# Substitutions in a minibinder against a phosphotransferase IIB subunit

The target was the lactose/cellobiose-specific IIB subunit of the *Streptobacillus* phosphotransferase system.

Target sequence: MKVLAVCGSGTGTSMILKTTMKKIVDKGIKIEIDTCTIDELSKKIEGVDIVVCSDKLAPKVDAKDKKLISVKNILDDVEVLEKLNETGLI

Starting binder: SRARRLAERLAGLMQDVALRMRKGEDVVEEGEDILDELRDAVRNAREPYDRKYFQDDYNMFEQVVEAHKEKLAQ

This is the structural model for those sequences.
């Protein structure tokens, strides 16, 4: 199971998003996690099962045939994990 | 470049404030100060790439600060 978290081009929010995803992995969830910007998405989306982004970014994210989930607060690892569980894929 | 140095400083501030938010500290004022600086960086950006960079961080961090305010109000 591979999850790709997508953020905008800014470094500040990418660091916050990476920290959120690390907290999920540290809980022992058996998923492979990577992050990218919107500009990198088309290059990295192959082999991905689930795409994660913020609610605000979701209209701009082309997840193609992958499952897309979005969250209100990219700091909130609880919200992200809840949305991941709702997919039924983890 | 000046834009790169500003971007690195603001990213560091966002990371520090985000860590304090995770600990439950009230950092609304600090978060709003960062948003003000990001807005100024968007206005002052000379290159479209720099403007997009700062605008993307502003849009995302605004949601983070708003969620922080909501959590503190509970």
């Amino acid at each position: 199971m591979k999850v790709l978290a997508v953020c905008g081009s800014g470094t500040g929010t990418s660091m916050i998003l990476k920290t959120t995803m690390k907290k999920i992995v540290d809980k022992g969830i058996k998923i492979e996690i990577d992050t990218c910007t919107i500009d990198e998405l088309s290059k990295k989306i192959e082999g991905v099962d689930i795409v994660v982004c913020s609610d605000k970014l979701a209209p701009k994210v082309d997840a193609k045939d992958k499952k897309l989930i979005s969250v209100k607060n990219i700091l909130d690892d609880v919200e992200v994990l809840e949305k991941l569980n709702e997919t039924g894929l983890i | 470049s000046r834009a790169r140095r500003l971007a690195e400083r603001l990213a560091g501030l966002m990371q520090d404030v985000a860590l304090r938010m995770r600990k439950g500290e009230d950092v609304v004022e600090e978060g709003e100060d960062i948003l003000d600086e990001l807005r100024d960086a968007v206005r002052n950006a000379r290159e479209p790439y720099d403007r997009k960079y700062f605008q993307d961080d502003y849009n995302m961090f605004e949601q983070v600060v708003e969620a922080h305010k909501e959590k503190l109000a509970q």

All structures and binding effects described here were computed rather than measured.

## M14F and D57Q

Given M14F and D57Q, predicted binding fell far below that of the starting design, the initial reference. Binder M14 had rested against target G12, while binder D57 had hydrogen-bonded to the backbone of target G12 and T13. Aspartate suits such a site at the start of a helix, where backbone amides are exposed. Lost charge or added bulk may have mattered, but the variant could not be placed reliably.

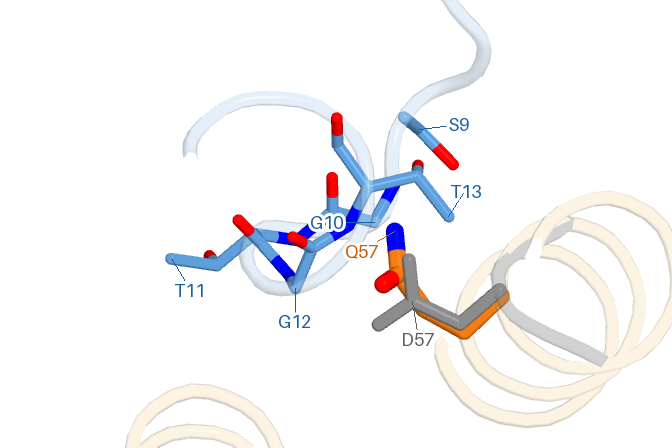
D57Q near target G10, G12 and T13, with the old side chain gray, the new one orange and target residues blue. Throughout, dashed lines are the polar contacts of just the one model drawn; some don't hold up in repeat predictions, and the text doesn't count them.

## R22E and F61R

Once R22E and F61R were made, the modelled interaction was severely undermined, leaving no dependable binding geometry. Binder R22 had hydrogen-bonded to target T20 and the L75 backbone, and binder F61 had covered target I16. Either the charge reversal or the new charge beside a hydrophobic residue could have been responsible.

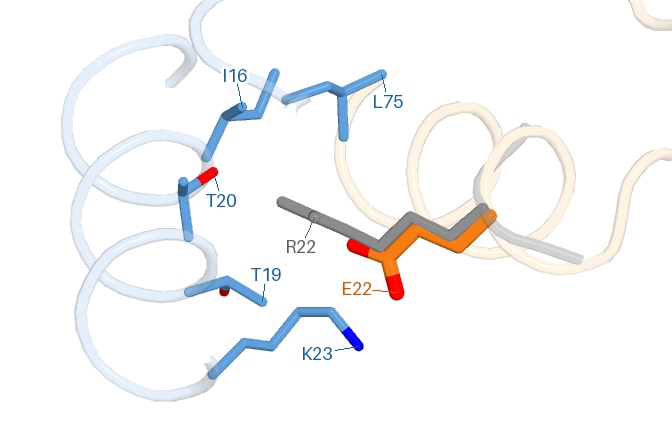
R22E near target T20, K23 and L75.

## E62G and E70R

The binder bearing E62G and E70R greatly underperformed the reference in prediction, and its placement was uncertain. The glutamates had formed salt bridges with target K56 and K72, respectively. Glycine may also have destabilized the binder's third helix, while arginine brought positive charge toward a lysine.

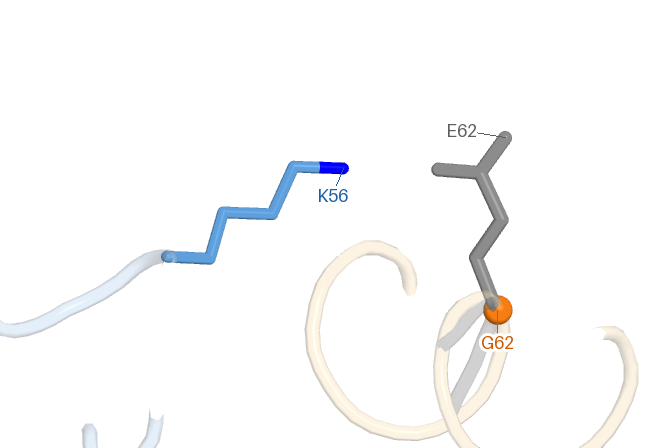
E62G beside target K56.

## M14H and D57L

Given M14H and D57L, expected binding was sharply diminished, with no convincing complex. Leucine's side chain cannot accept hydrogen bonds from target G12 and T13, and histidine may have fitted against G12 less easily than flexible methionine.

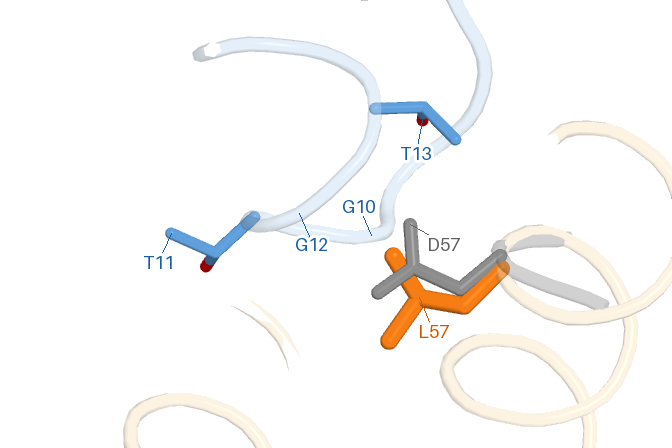
D57L near target G10 through T13.

## R22L and D57N

Once R22L and D57N were made, the predicted interaction was greatly weakened and its geometry unresolved. Leucine removed the group that bonded to target T20 and L75. Asparagine kept aspartate's size, suggesting that charge mattered near target G12 and T13, although neither substitution was isolated.

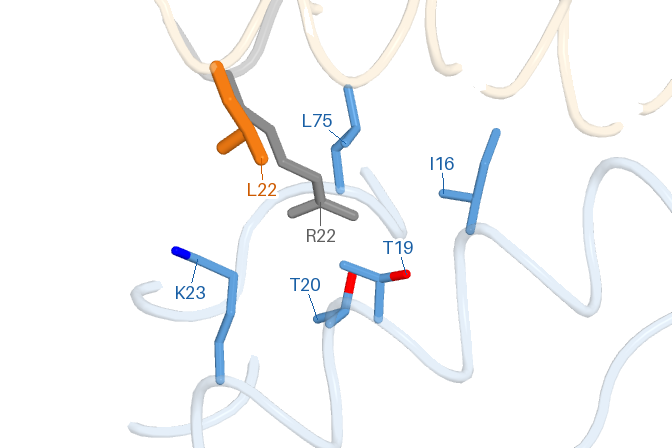
R22L near target T20, K23 and L75.

## A11L and L19F

The binder bearing A11L and L19F was predicted to fall far short of the reference and had no reliable orientation. Binder A11 had sat against target T11, where leucine may have been too large. Binder L19 had made no consistent target contact, so any effect there was possibly indirect.

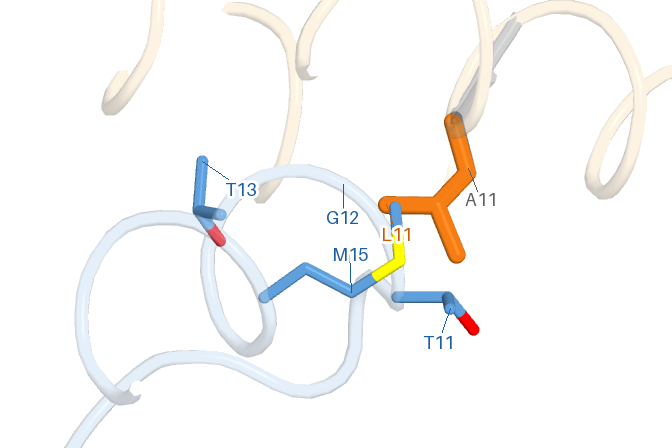
A11L near target T11, G12 and M15.

## R22L and D57S

Given R22L and D57S, computed binding was much poorer, and no trustworthy arrangement emerged. Serine can form hydrogen bonds but, being short and neutral, was perhaps a poor replacement beside target G12 and T13. Its effect could not be separated from the loss of arginine.

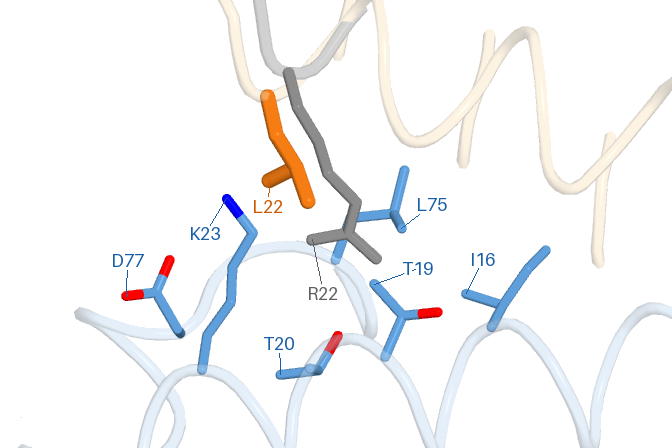
R22L near target T20, L75 and D77.

## E62I and E70D

Once E62I and E70D were made, the modelled interaction deteriorated greatly, leaving the contacts uncertain. Isoleucine could not form a salt bridge with target K56, and aspartate had less reach toward target K72. Both also favor helices less than glutamate does, another possible cost.

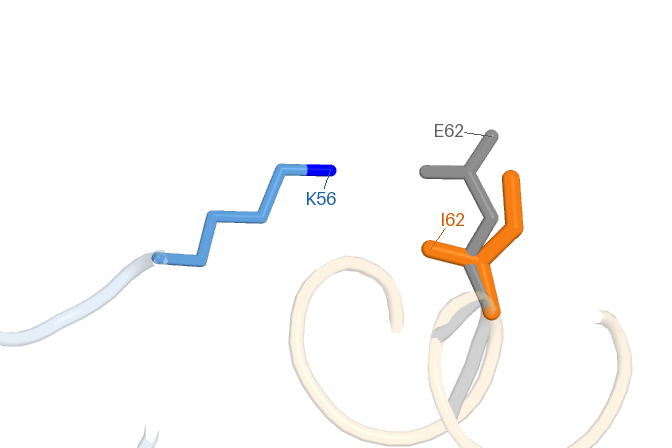
E62I beside target K56.

## A11L and D56N

The binder bearing A11L and D56N fared far worse than the reference in prediction and could not be positioned with confidence. Binder D56 had touched target G8 and hydrogen-bonded to both the backbone and side chain of target S9. Neutralization may have weakened this hold, or leucine may have crowded target T11.

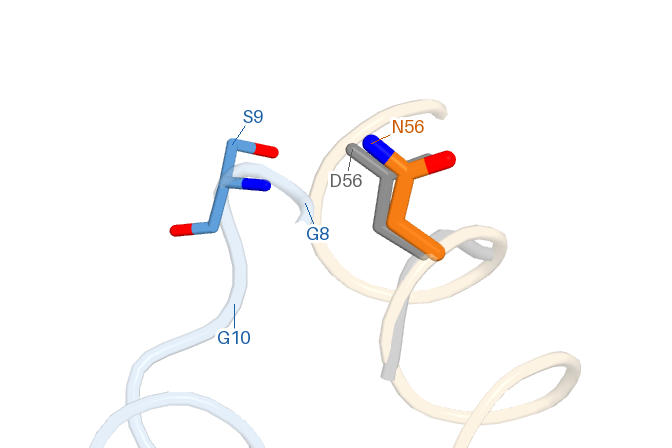
D56N beside target G8, S9 and G10.

## N59D and Q63I

Given N59D and Q63I, predicted binding improved, and this variant replaced the starting design as the reference. Binder D59 settled against target K56, which asparagine had only grazed, while binder position 63 shifted from target K56 to K72. An acid near one lysine and a nonpolar group along another's stem plausibly suited this surface.

Binder R22 gained a salt bridge with target D77, though it also neared the positive charge of target K23. Binder A67 lost its packing on target N73, and binder E62 and E70 lost their salt bridges, which therefore appeared dispensable.

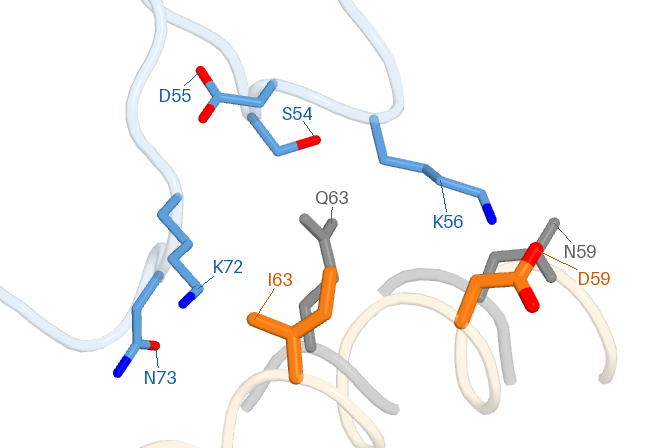
Q63I and N59D near target K56, K72 and N73.

## A18L and E70L

Once A18L and E70L were made, the computed interaction was severely undermined. Like alanine before it, binder L18 contacted target I16 and L75, but the binder sat differently, perhaps displaced by the extra bulk. Binder position 70 lost its faint contact with target K72.

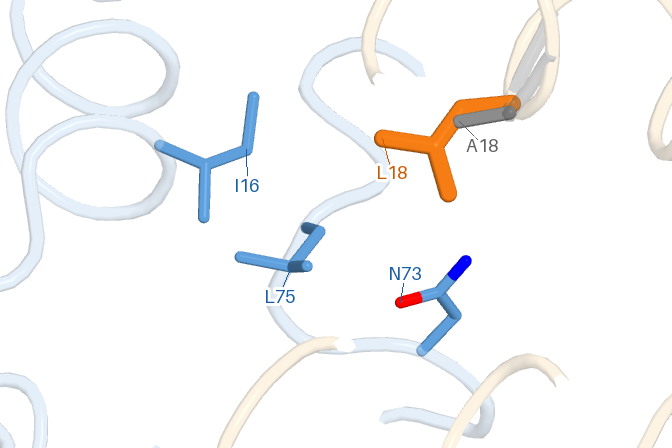
A18L near target I16, N73 and L75.

## Q15W and I63Y

The binder bearing Q15W and I63Y was predicted to underperform the reference by a wide margin. Tryptophan reached target T19 as well as M15, tyrosine reached target K56 as well as K72, and binder E70 regained its salt bridge. However, binder R22 and D57 lost packing against target K23 and G12, respectively. The large rings may have added contacts at the expense of fit elsewhere.

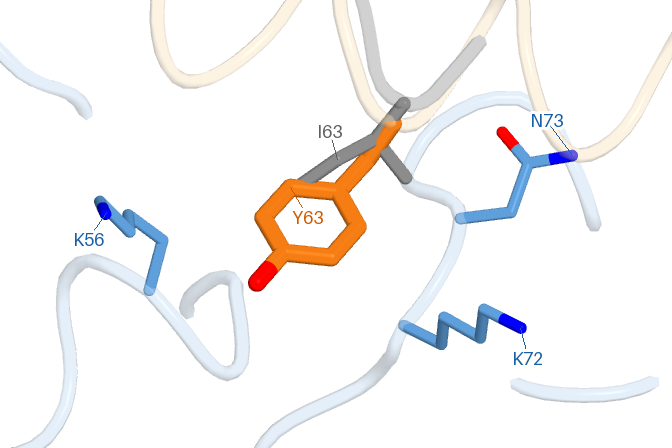
I63Y near target K56, K72 and N73.

## Q15L and K52R

Given Q15L and K52R, expected binding improved, and both substitutions entered the reference. Leucine kept the contact with target M15, offering it a nonpolar partner. Binder R52 formed a salt bridge with target D39, whereas lysine had merely brushed target S9. Either change could have helped. Binder D59 also gained a salt bridge with target K56, and binder R22 exchanged its bridge with target D77 for packing and a hydrogen bond at target T19.

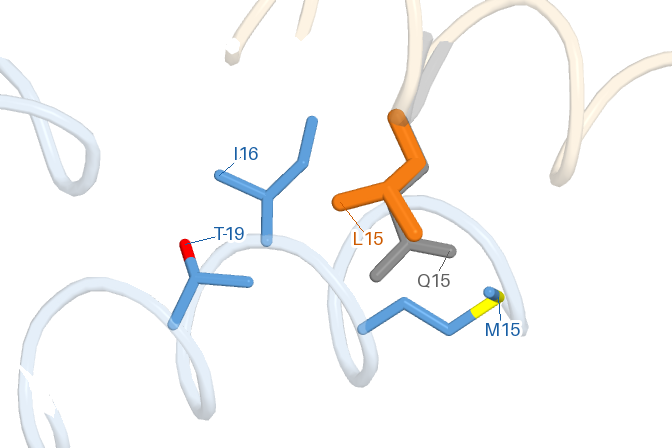
Q15L near target M15, I16 and T19.

## I63T and A67G

Once I63T and A67G were made, the predicted interaction was strengthened, and this variant became the reference. Binder I63 had lain against target K72 and N73. Threonine instead touched target K56 and hydrogen-bonded to the K72 backbone, a plausible benefit of its hydroxyl. Glycine, like alanine, scarcely reached target N73, though it may have contributed indirectly.

Elsewhere, binder E62 replaced D59 as the partner of target K56. Binder M60 gained contact with target G12, and binder D57 lost its bond to the side chain of target T13.

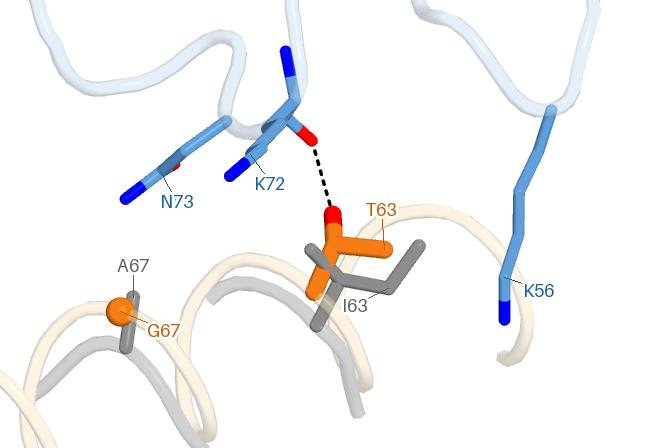
I63T and A67G near target K56, K72 and N73.

## R52D and G67H

The binder bearing R52D and G67H underperformed the reference in prediction. Histidine gained packing and a hydrogen bond with target N73, and binder D57 recovered its bond to target T13. These gains were apparently outweighed, perhaps because aspartate at binder position 52 could not pair with acidic target D39. Binder M60 also withdrew from target G12.

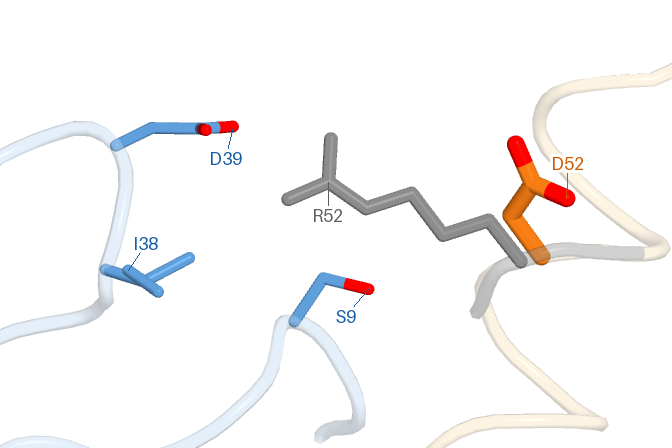
R52D near target S9, I38 and D39.

## R22V and D56N

Given R22V and D56N, modelled binding was greatly diminished. Valine still touched target L75 but made none of arginine's hydrogen bonds. Binder N56 stayed against target G8 but bonded to target K60 instead of S9. The binder also lost the M14 contact with target G12, the R52 bridge to target D39 and a Y53 hydrogen bond to target T11, suggesting a general loosening around the target's G8–G10 loop.

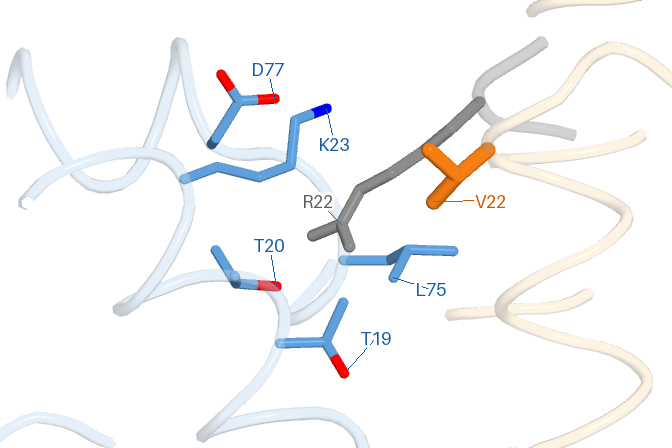
R22V near target T19, T20 and L75.

## R22L and T63G

Once R22L and T63G were made, the predicted interaction stayed about as strong as in the reference, which was retained. Leucine kept contact with target L75 without arginine's hydrogen bonds, and glycine gave up the bond to the target K72 backbone. Binder D59 regained contact with target K56, while binder A18 and F61 lost theirs with target I16.

The contacts did not readily explain this tolerance. It suggested that the earlier R22L variants had suffered mainly from their D57 substitutions, although the surrounding sequence differed.

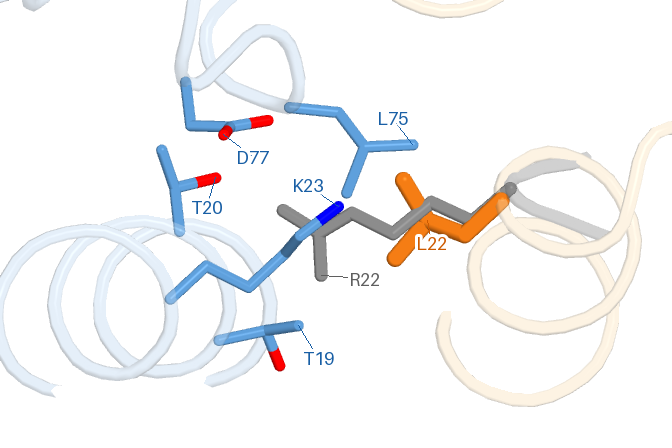
R22L near target T19, T20 and L75.

## Q15L, K52R, N59D, Q63T and A67G together

The best design carried these five substitutions and was predicted to bind far better than the start, with a confidently modelled interface.

Final binder: SRARRLAERLAGLMLDVALRMRKGEDVVEEGEDILDELRDAVRNAREPYDRRYFQDDYDMFETVVEGHKEKLAQ

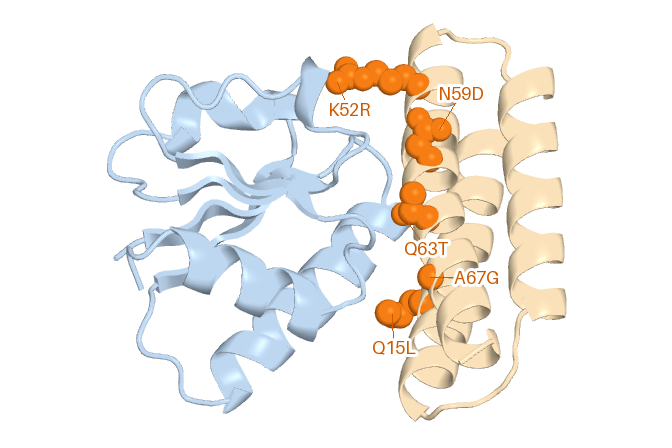
The final complex, with the target pale blue, the binder pale orange and side chains that differ from the start as orange spheres.

The predictions favored a polar anchor at target G8–T13, formed by binder Y53, D56 and D57. Every variant that replaced either aspartate fared much worse, though each carried a second substitution. Around this anchor, they favored nonpolar packing: binder M14 on target G12, L15 on target M15, and binder A18, M21, M60, F61 and V64 across target I16, I74 and L75.

At the edges, the favored design placed binder R52 opposite target D39, binder E62 opposite target K56, and a small polar residue, T63, beside the target K72 backbone. Binder position 22 kept arginine but appeared to tolerate leucine. Within the limits of paired substitutions, the predictions argued against enlarging binder A11 or A18, placing rings at 14, 15 or 63, introducing positive charge at 61, or putting an acid at 52.